# Designing a minibinder for a Roseobacteraceae head-tail joining protein

The site on this head-tail joining protein from Roseobacteraceae posed a problem of mixed chemistry. Valines and aromatic rings, spread over helix and strand, lay among polar and charged groups. A binder had to cover the greasy surface without stripping water from polar groups that it could not pair.

Target sequence: MTIKALRNVSKVVSRVFGEPAIRIRFDDASELPVRVIFQESFSDMDANGVAIGERQPTAWIQTSAGIDTRDLLQISGVNYRILSTEPDGYGLLRLDLGED

The starting binder, 63 residues with two helices: SDFEKLSPSEKRKLINIFEKQAERIAKPFKKAGKLSKSELKKMIKKVIEEGKKLLEEIDAAAN

In silico complex, binder last:
Amino acid sequence: MTIKALRNVSKVVSRVFGEPAIRIRFDDASELPVRVIFQESFSDMDANGVAIGERQPTAWIQTSAGIDTRDLLQISGVNYRILSTEPDGYGLLRLDLGED
Amino acid sequence: SDFEKLSPSEKRKLINIFEKQAERIAKPFKKAGKLSKSELKKMIKKVIEEGKKLLEEIDAAAN
């Protein structure tokens, strides 16, 4: 499996599951359109209705986009900081997000 | 395009990967209850169909 082939897989997945977003580059504040798969935060509960944790907002972006952890990601008008990244080995980069 | 010429075996592997990756990405949406099972199945199928189209375009561009 080549890197180019993996970019094609991740491109199609991002097109189907993703939404438009804006990458705000840390170094010059330039705004670049990107596509992200976004899952907003929610509270996780046990059987008694007691919160057992909150799931942070998560996004997936193509690794080829070259996003930097210092960049901001604007999704539906909300700016998010990138708290951590995790490559999936198939052309997507999972981003754990926090509200800026 | 950035596509390489692909053997029939490589195409079959890529189609399986399209499906597998679509299923993996769909999993958190199903767990969160954001999309129905039917909607997620449609999205997975769309990934597979668009992947097949892309591989056919590679064949046409190669020769």

Nothing was tested in the laboratory, so all structures and binding effects here are computed predictions. Each mutant of the binder was compared with the parent sequence, meaning the best design up to that point.

## Glutamine in place of Phe18

Under this mutation, interaction with the target was predicted to be strongly disfavored. The phenyl ring, on the binder's first helix, had rested against target Asn8, Val9 and Val12, and the mutant could not be placed reliably. A polar amide was probably a poor cover for those valines.

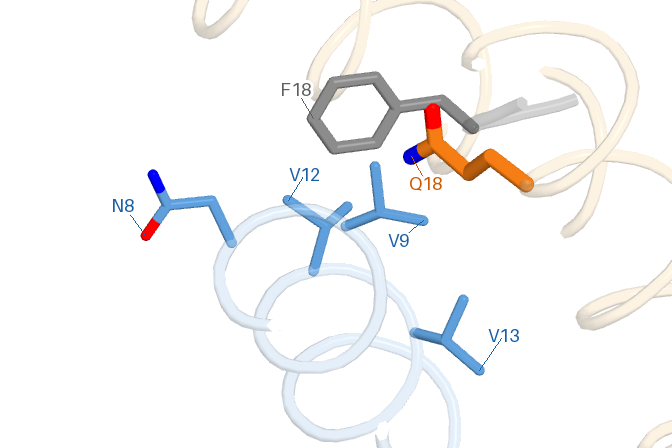
Glutamine in place of Phe18 near target Asn8, Val9, Val12 and Val13, with the old side chain gray, the new one orange and target residues blue. Dashes in these pictures mark polar contacts in a single prediction; the text counts only contacts that most of the models share.

## Aspartate in place of Pro28

As a result of this mutation, predicted affinity decreased. The first-helix proline had lain against target Trp60 and hydrogen-bonded through its backbone to target Gln39. Aspartate only grazed both, its carboxylate presumably a poor partner for the indole ring.

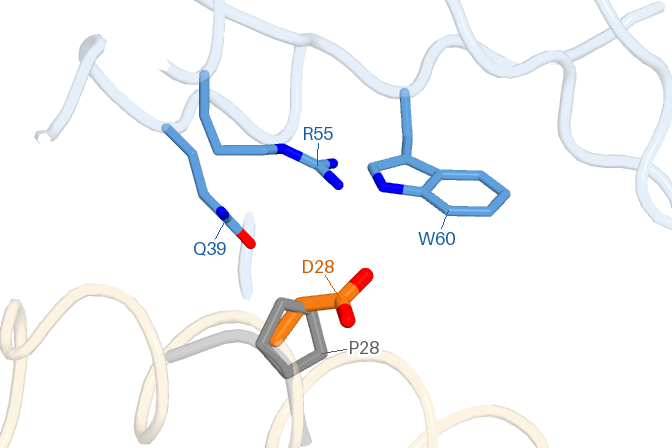
Aspartate in place of Pro28, with target Gln39, Arg55 and Trp60.

## Isoleucine in place of Phe3

Isoleucine here likely left complex formation about unaffected. The loop phenylalanine had touched target Asn8, whereas isoleucine found no lasting partner, suggesting that this contact mattered little.

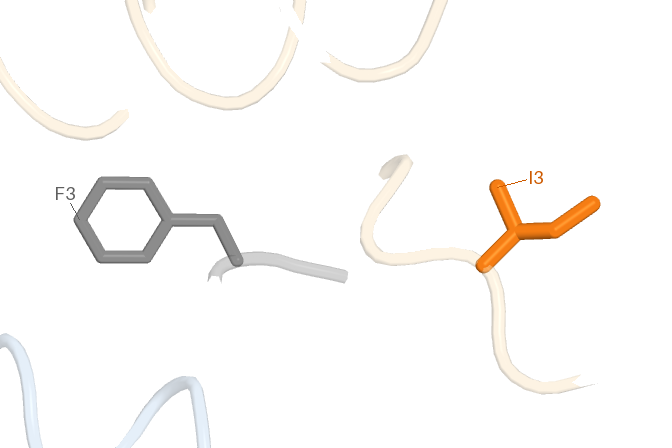
Isoleucine in place of Phe3, with the old binder laid onto the new pose and no target residue close enough to draw.

## Glutamate in place of Asp2, tyrosine of Phe3, methionine of Glu4 and arginine of Ala22

Consider these four mutations together: they were predicted to hurt binding severely, and no dependable complex emerged. Apart from Phe3, the replaced residues had made little contact. Ala22 had faced target Val13 and Phe17, where arginine may have been too bulky, but its effect was not isolated.

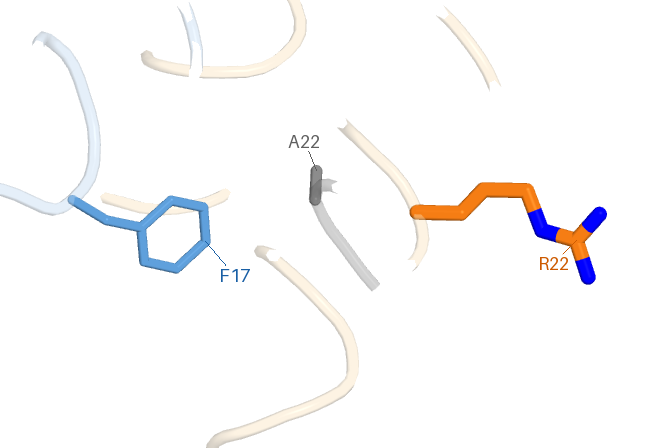
Arginine in place of Ala22 near target Phe17, with the mutant laid onto the parent's pose.

## Methionine in place of Phe18, glutamine of Lys20, asparagine of Arg24 and tyrosine of Leu35

For this combination, modelled binding improved, and the mutant became the parent sequence. Met18 kept target Val9 and Val12 and exchanged Asn8 for Val13, its flexible nonpolar chain plausibly suiting the valines. Asn24 gave up arginine's salt bridge to target Asp88, while positions 20 and 35 had no steady contacts before or after. Elsewhere, binder Asp2 gained a salt bridge to target Lys4. No single mutation could be credited.

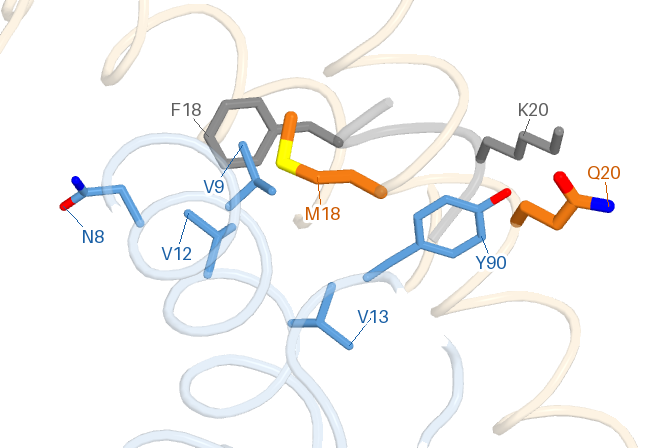
Methionine in place of Phe18 and glutamine in place of Lys20, with target Asn8, Val9, Val12, Val13 and Tyr90.

## Isoleucine in place of Ala22

Predicted binding by this mutant trailed far behind that of the parent sequence. The alanine methyl had sat against target Phe17, and with isoleucine the binder's position became uncertain. The gap probably had no room for a branched chain.

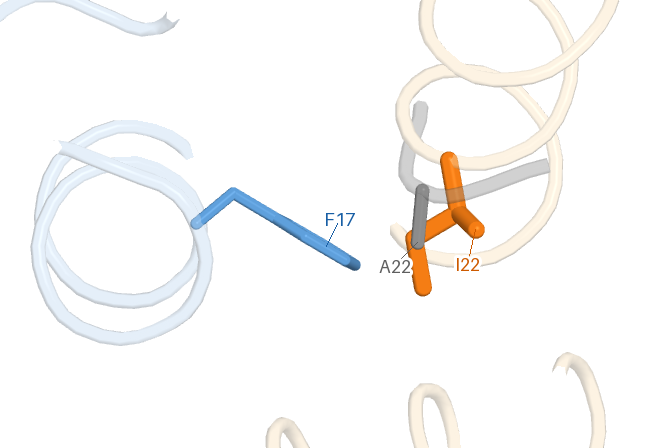
Isoleucine in place of Ala22, beside target Phe17.

## Histidine in place of Leu14

With histidine here, the computed interaction was essentially unaffected. Like leucine, it met target Met1, Ala5 and Val9, so this first-helix position apparently tolerated a more polar ring.

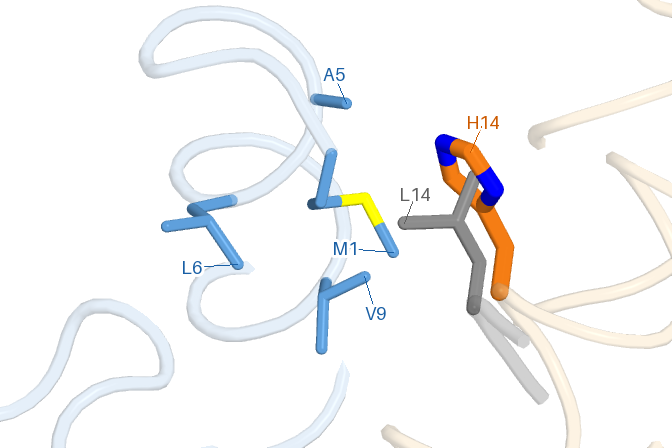
Histidine in place of Leu14, with target Met1, Ala5, Leu6 and Val9.

## Phenylalanine in place of Glu10, arginine of Met18, aspartate of Lys34 and glutamate of Lys46

After these mutations, predicted affinity fell sharply, with no credible docked arrangement. Glu10 had only brushed the target, but Met18 had covered its valines, Lys34 had hydrogen-bonded to its Phe38 backbone, and Lys46 had touched its Val16. Charge among the valines was one plausible cause.

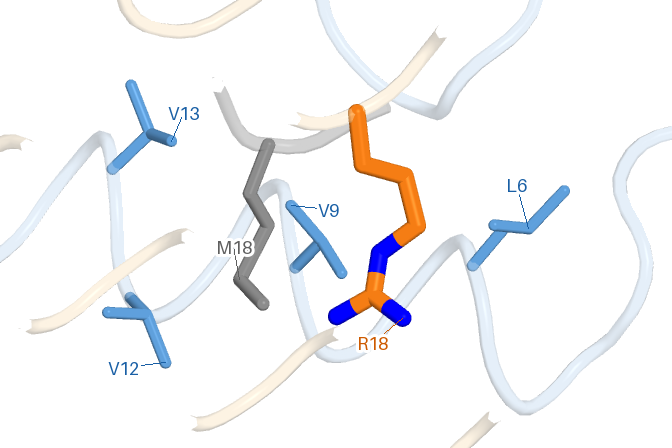
Arginine in place of Met18, with target Leu6, Val9, Val12 and Val13.

## Histidine in place of Lys34

This mutation likely disfavored complex formation, and by a wide margin. The loop lysine's hydrogen bond to the target Phe38 backbone disappeared, and histidine merely skimmed target Glu40. Binder Pro28 also lost target Trp60. Lysine's reach and positive charge may have secured this end of the interface.

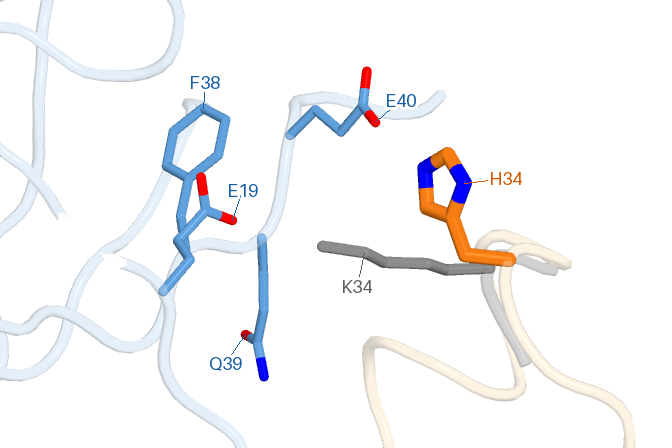
Histidine in place of Lys34, with target Glu19, Phe38, Gln39 and Glu40.

## Proline in place of Ile25, leucine of Pro28, histidine of Leu40 and phenylalanine of Met43

Take this set as a whole: it badly hurt predicted binding and left the complex poorly defined. Ile25 had covered target Phe17, Ile37 and Trp60, and Pro28 had shared Trp60. Met43, and marginally Leu40, had met target Phe17. Proline could have distorted the first helix, although the blame could not be divided.

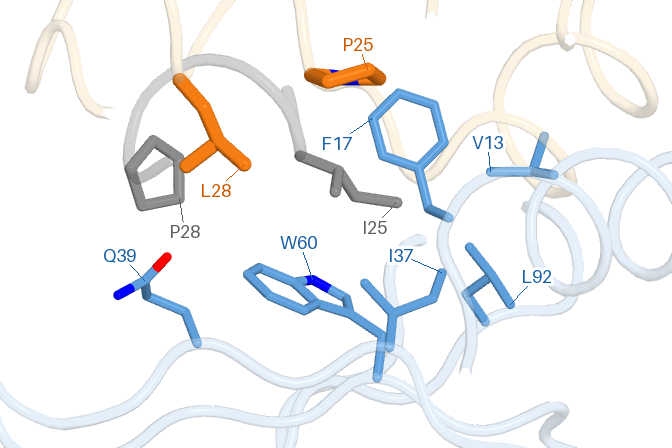
Proline in place of Ile25 and leucine in place of Pro28, laid onto the parent's pose, with target Val13, Phe17, Ile37, Gln39, Trp60 and Leu92.

## Isoleucine in place of Leu54

The modelled consequence of this mutation was that binding held. Both isomers touched target Asn8 from the second helix, so the position of the branch seemed unimportant.

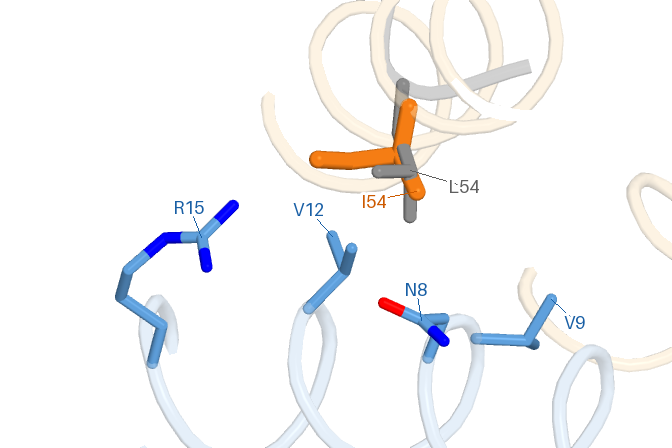
Isoleucine in place of Leu54, with target Asn8, Val9, Val12 and Arg15.

## Isoleucine in place of Pro28

Predicted binding by this mutant surpassed that of the parent sequence, and the mutation was carried forward. Isoleucine kept proline's contact with target Trp60 and also leaned on target Gln39. Unlike aspartate, it offered hydrocarbon surface to the indole, and it may also have steadied the helix.

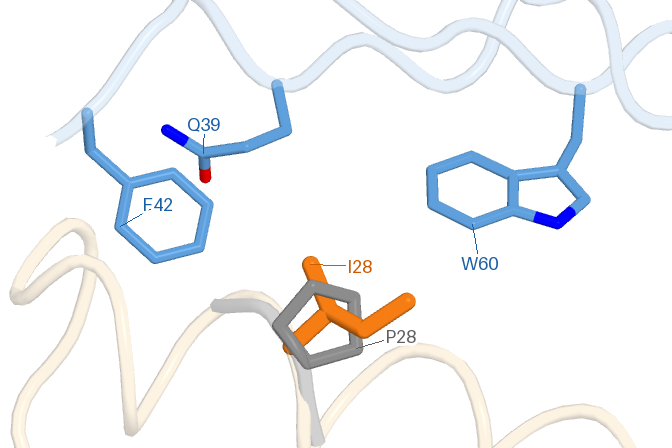
Isoleucine in place of Pro28, with target Gln39, Phe42 and Trp60.

## Leucine in place of Ile17

Under this mutation, the interaction was expected to stay about the same. Leucine retained target Met1 and Tyr90 and added Val9, but binder Met18 lost target Val13 and binder Ile25 lost target Trp60. Gains and losses perhaps cancelled.

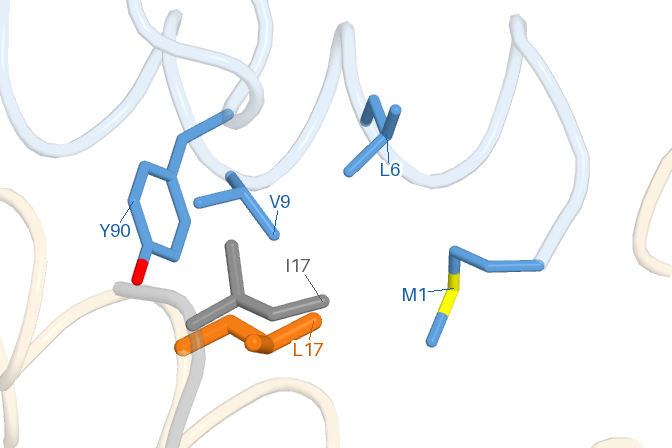
Leucine in place of Ile17, with target Met1, Leu6, Val9 and Tyr90.

## Glycine in place of Ala32

With glycine here, computed affinity held. Contacts with target Gln39 and Phe42 faded, suggesting that the alanine methyl had contributed little.

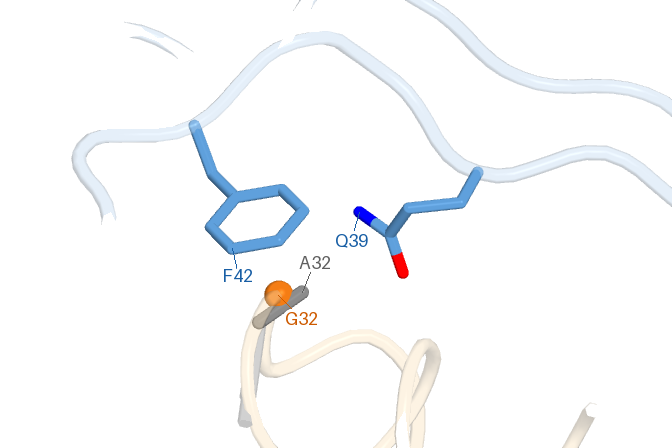
Glycine in place of Ala32, with target Gln39 and Phe42.

## Tyrosine in place of Met18 and of Phe29, serine of Ala32 and alanine of Gly51

These mutations likely disfavored complex formation strongly. Tyr18 hydrogen-bonded to the backbone of target Val9, Tyr29 to that of target Phe17 and Phe38, and Ser32 to target Gln39, while Ala51 had no steady partner. However, Tyr18 lacked methionine's contact with target Val13, and binder Gln21 lost its bond to the target Tyr90 backbone. The new hydrogen bonds may not have repaid the cost of taking hydroxyls out of water.

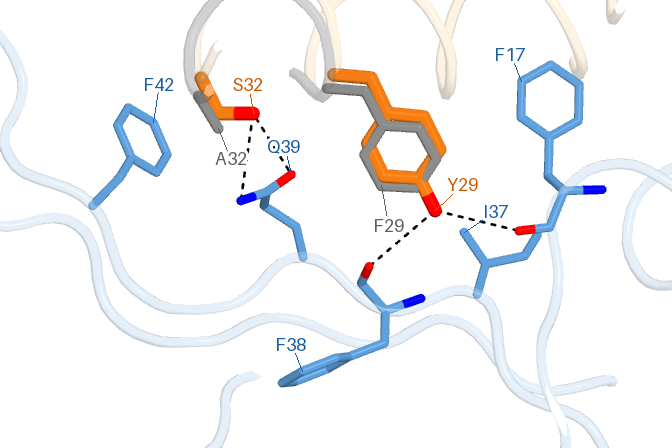
Tyrosine in place of Phe29 and serine in place of Ala32, with target Phe17, Ile37, Phe38, Gln39 and Phe42.

## Glutamate in place of Lys13

Consider this charge reversal on the first helix: it scarcely changed predicted binding. Both side chains touched target Met1, presumably through their methylene groups.

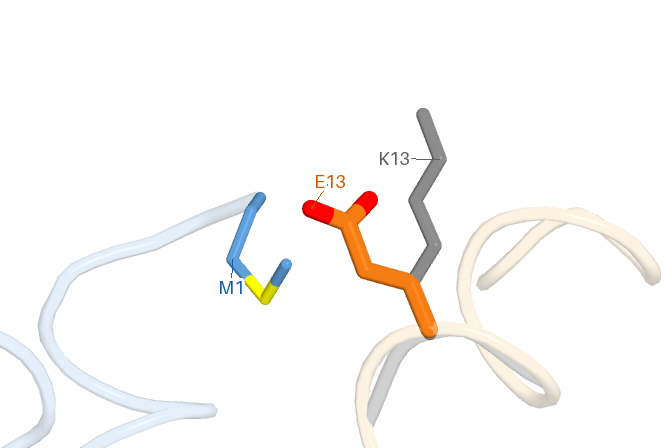
Glutamate in place of Lys13, beside target Met1.

## Glutamate in place of Ile17, valine of Ala32, phenylalanine of Leu40 and serine of Ile44

For this combination, modelled binding worsened greatly. Glu17 and Val32 kept their predecessors' partners, Phe40 gained target Phe17, and Ser44 lost a faint contact with it. Elsewhere, binder Met18, Ile28 and Lys31 lost target Val13, Gln39 and Phe42, respectively. These shifts did not clearly explain so large a drop.

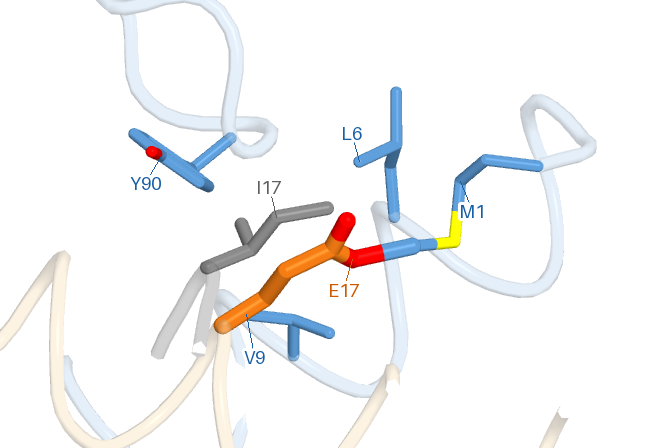
Glutamate in place of Ile17, with target Met1, Leu6, Val9 and Tyr90.

## Tryptophan in place of Asp2 and of Ile25, arginine of Met18 and methionine of Val47

Predicted binding by this mutant fell far short of that of the parent sequence, and its placement was unreliable. Asp2 had been peripheral, but Met18, Ile25 and Val47 had together covered the target's valines and Phe17. Added charge and bulk probably disrupted that fit.

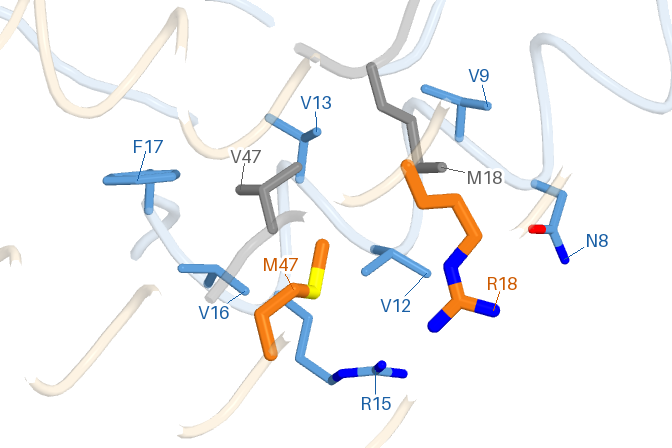
Arginine in place of Met18 and methionine in place of Val47, with target Asn8, Val9, Val12, Val13, Arg15, Val16 and Phe17.

## What the target wanted from a binder

The best design carried Met18, Gln20, Asn24, Ile28 and Tyr35. It was predicted to bind far better than the starting design, with a confidently modelled interface.

Final sequence: SDFEKLSPSEKRKLINIMEQQAENIAKIFKKAGKYSKSELKKMIKKVIEEGKKLLEEIDAAAN

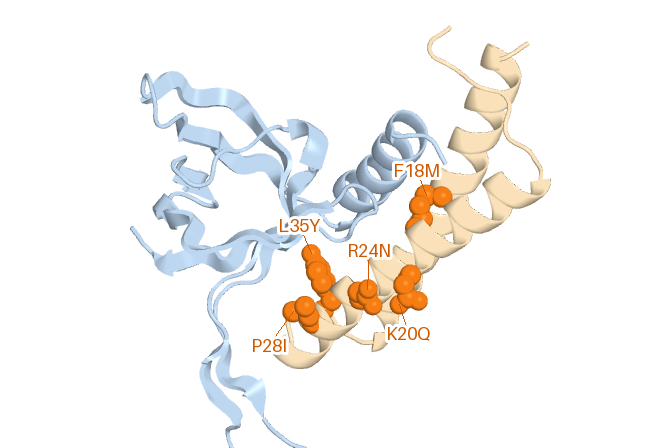
The final complex, with the target pale blue, the binder pale orange and side chains that differ from the start as orange spheres.

The predictions favored a close-fitting nonpolar center. Binder Met18 and Val47 covered the target's helical valines, a small Ala22 sat against target Phe17, Ile25 and Phe29 spanned target Phe17 and Ile37, and Ile28 met target Trp60 and Gln39. Positions 25, 29 and 47 were never mutated alone, so their needs were less certain.

Around this center, the favored design used long polar side chains. Binder Lys34 bonded to target Glu19 and the Phe38 backbone, Lys31 paired with target Asp44, Glu50 with target Arg15, and Gln21 with target Asp88 and the Tyr90 backbone. Of these, only Lys34 was probed.

Binder positions 3, 13, 14, 17, 32 and 54 each tolerated the one substitution tried alone. The predictions argued against polar or charged residues at 18, bulk at 22, a carboxylate at 28 and replacing the lysine at 34.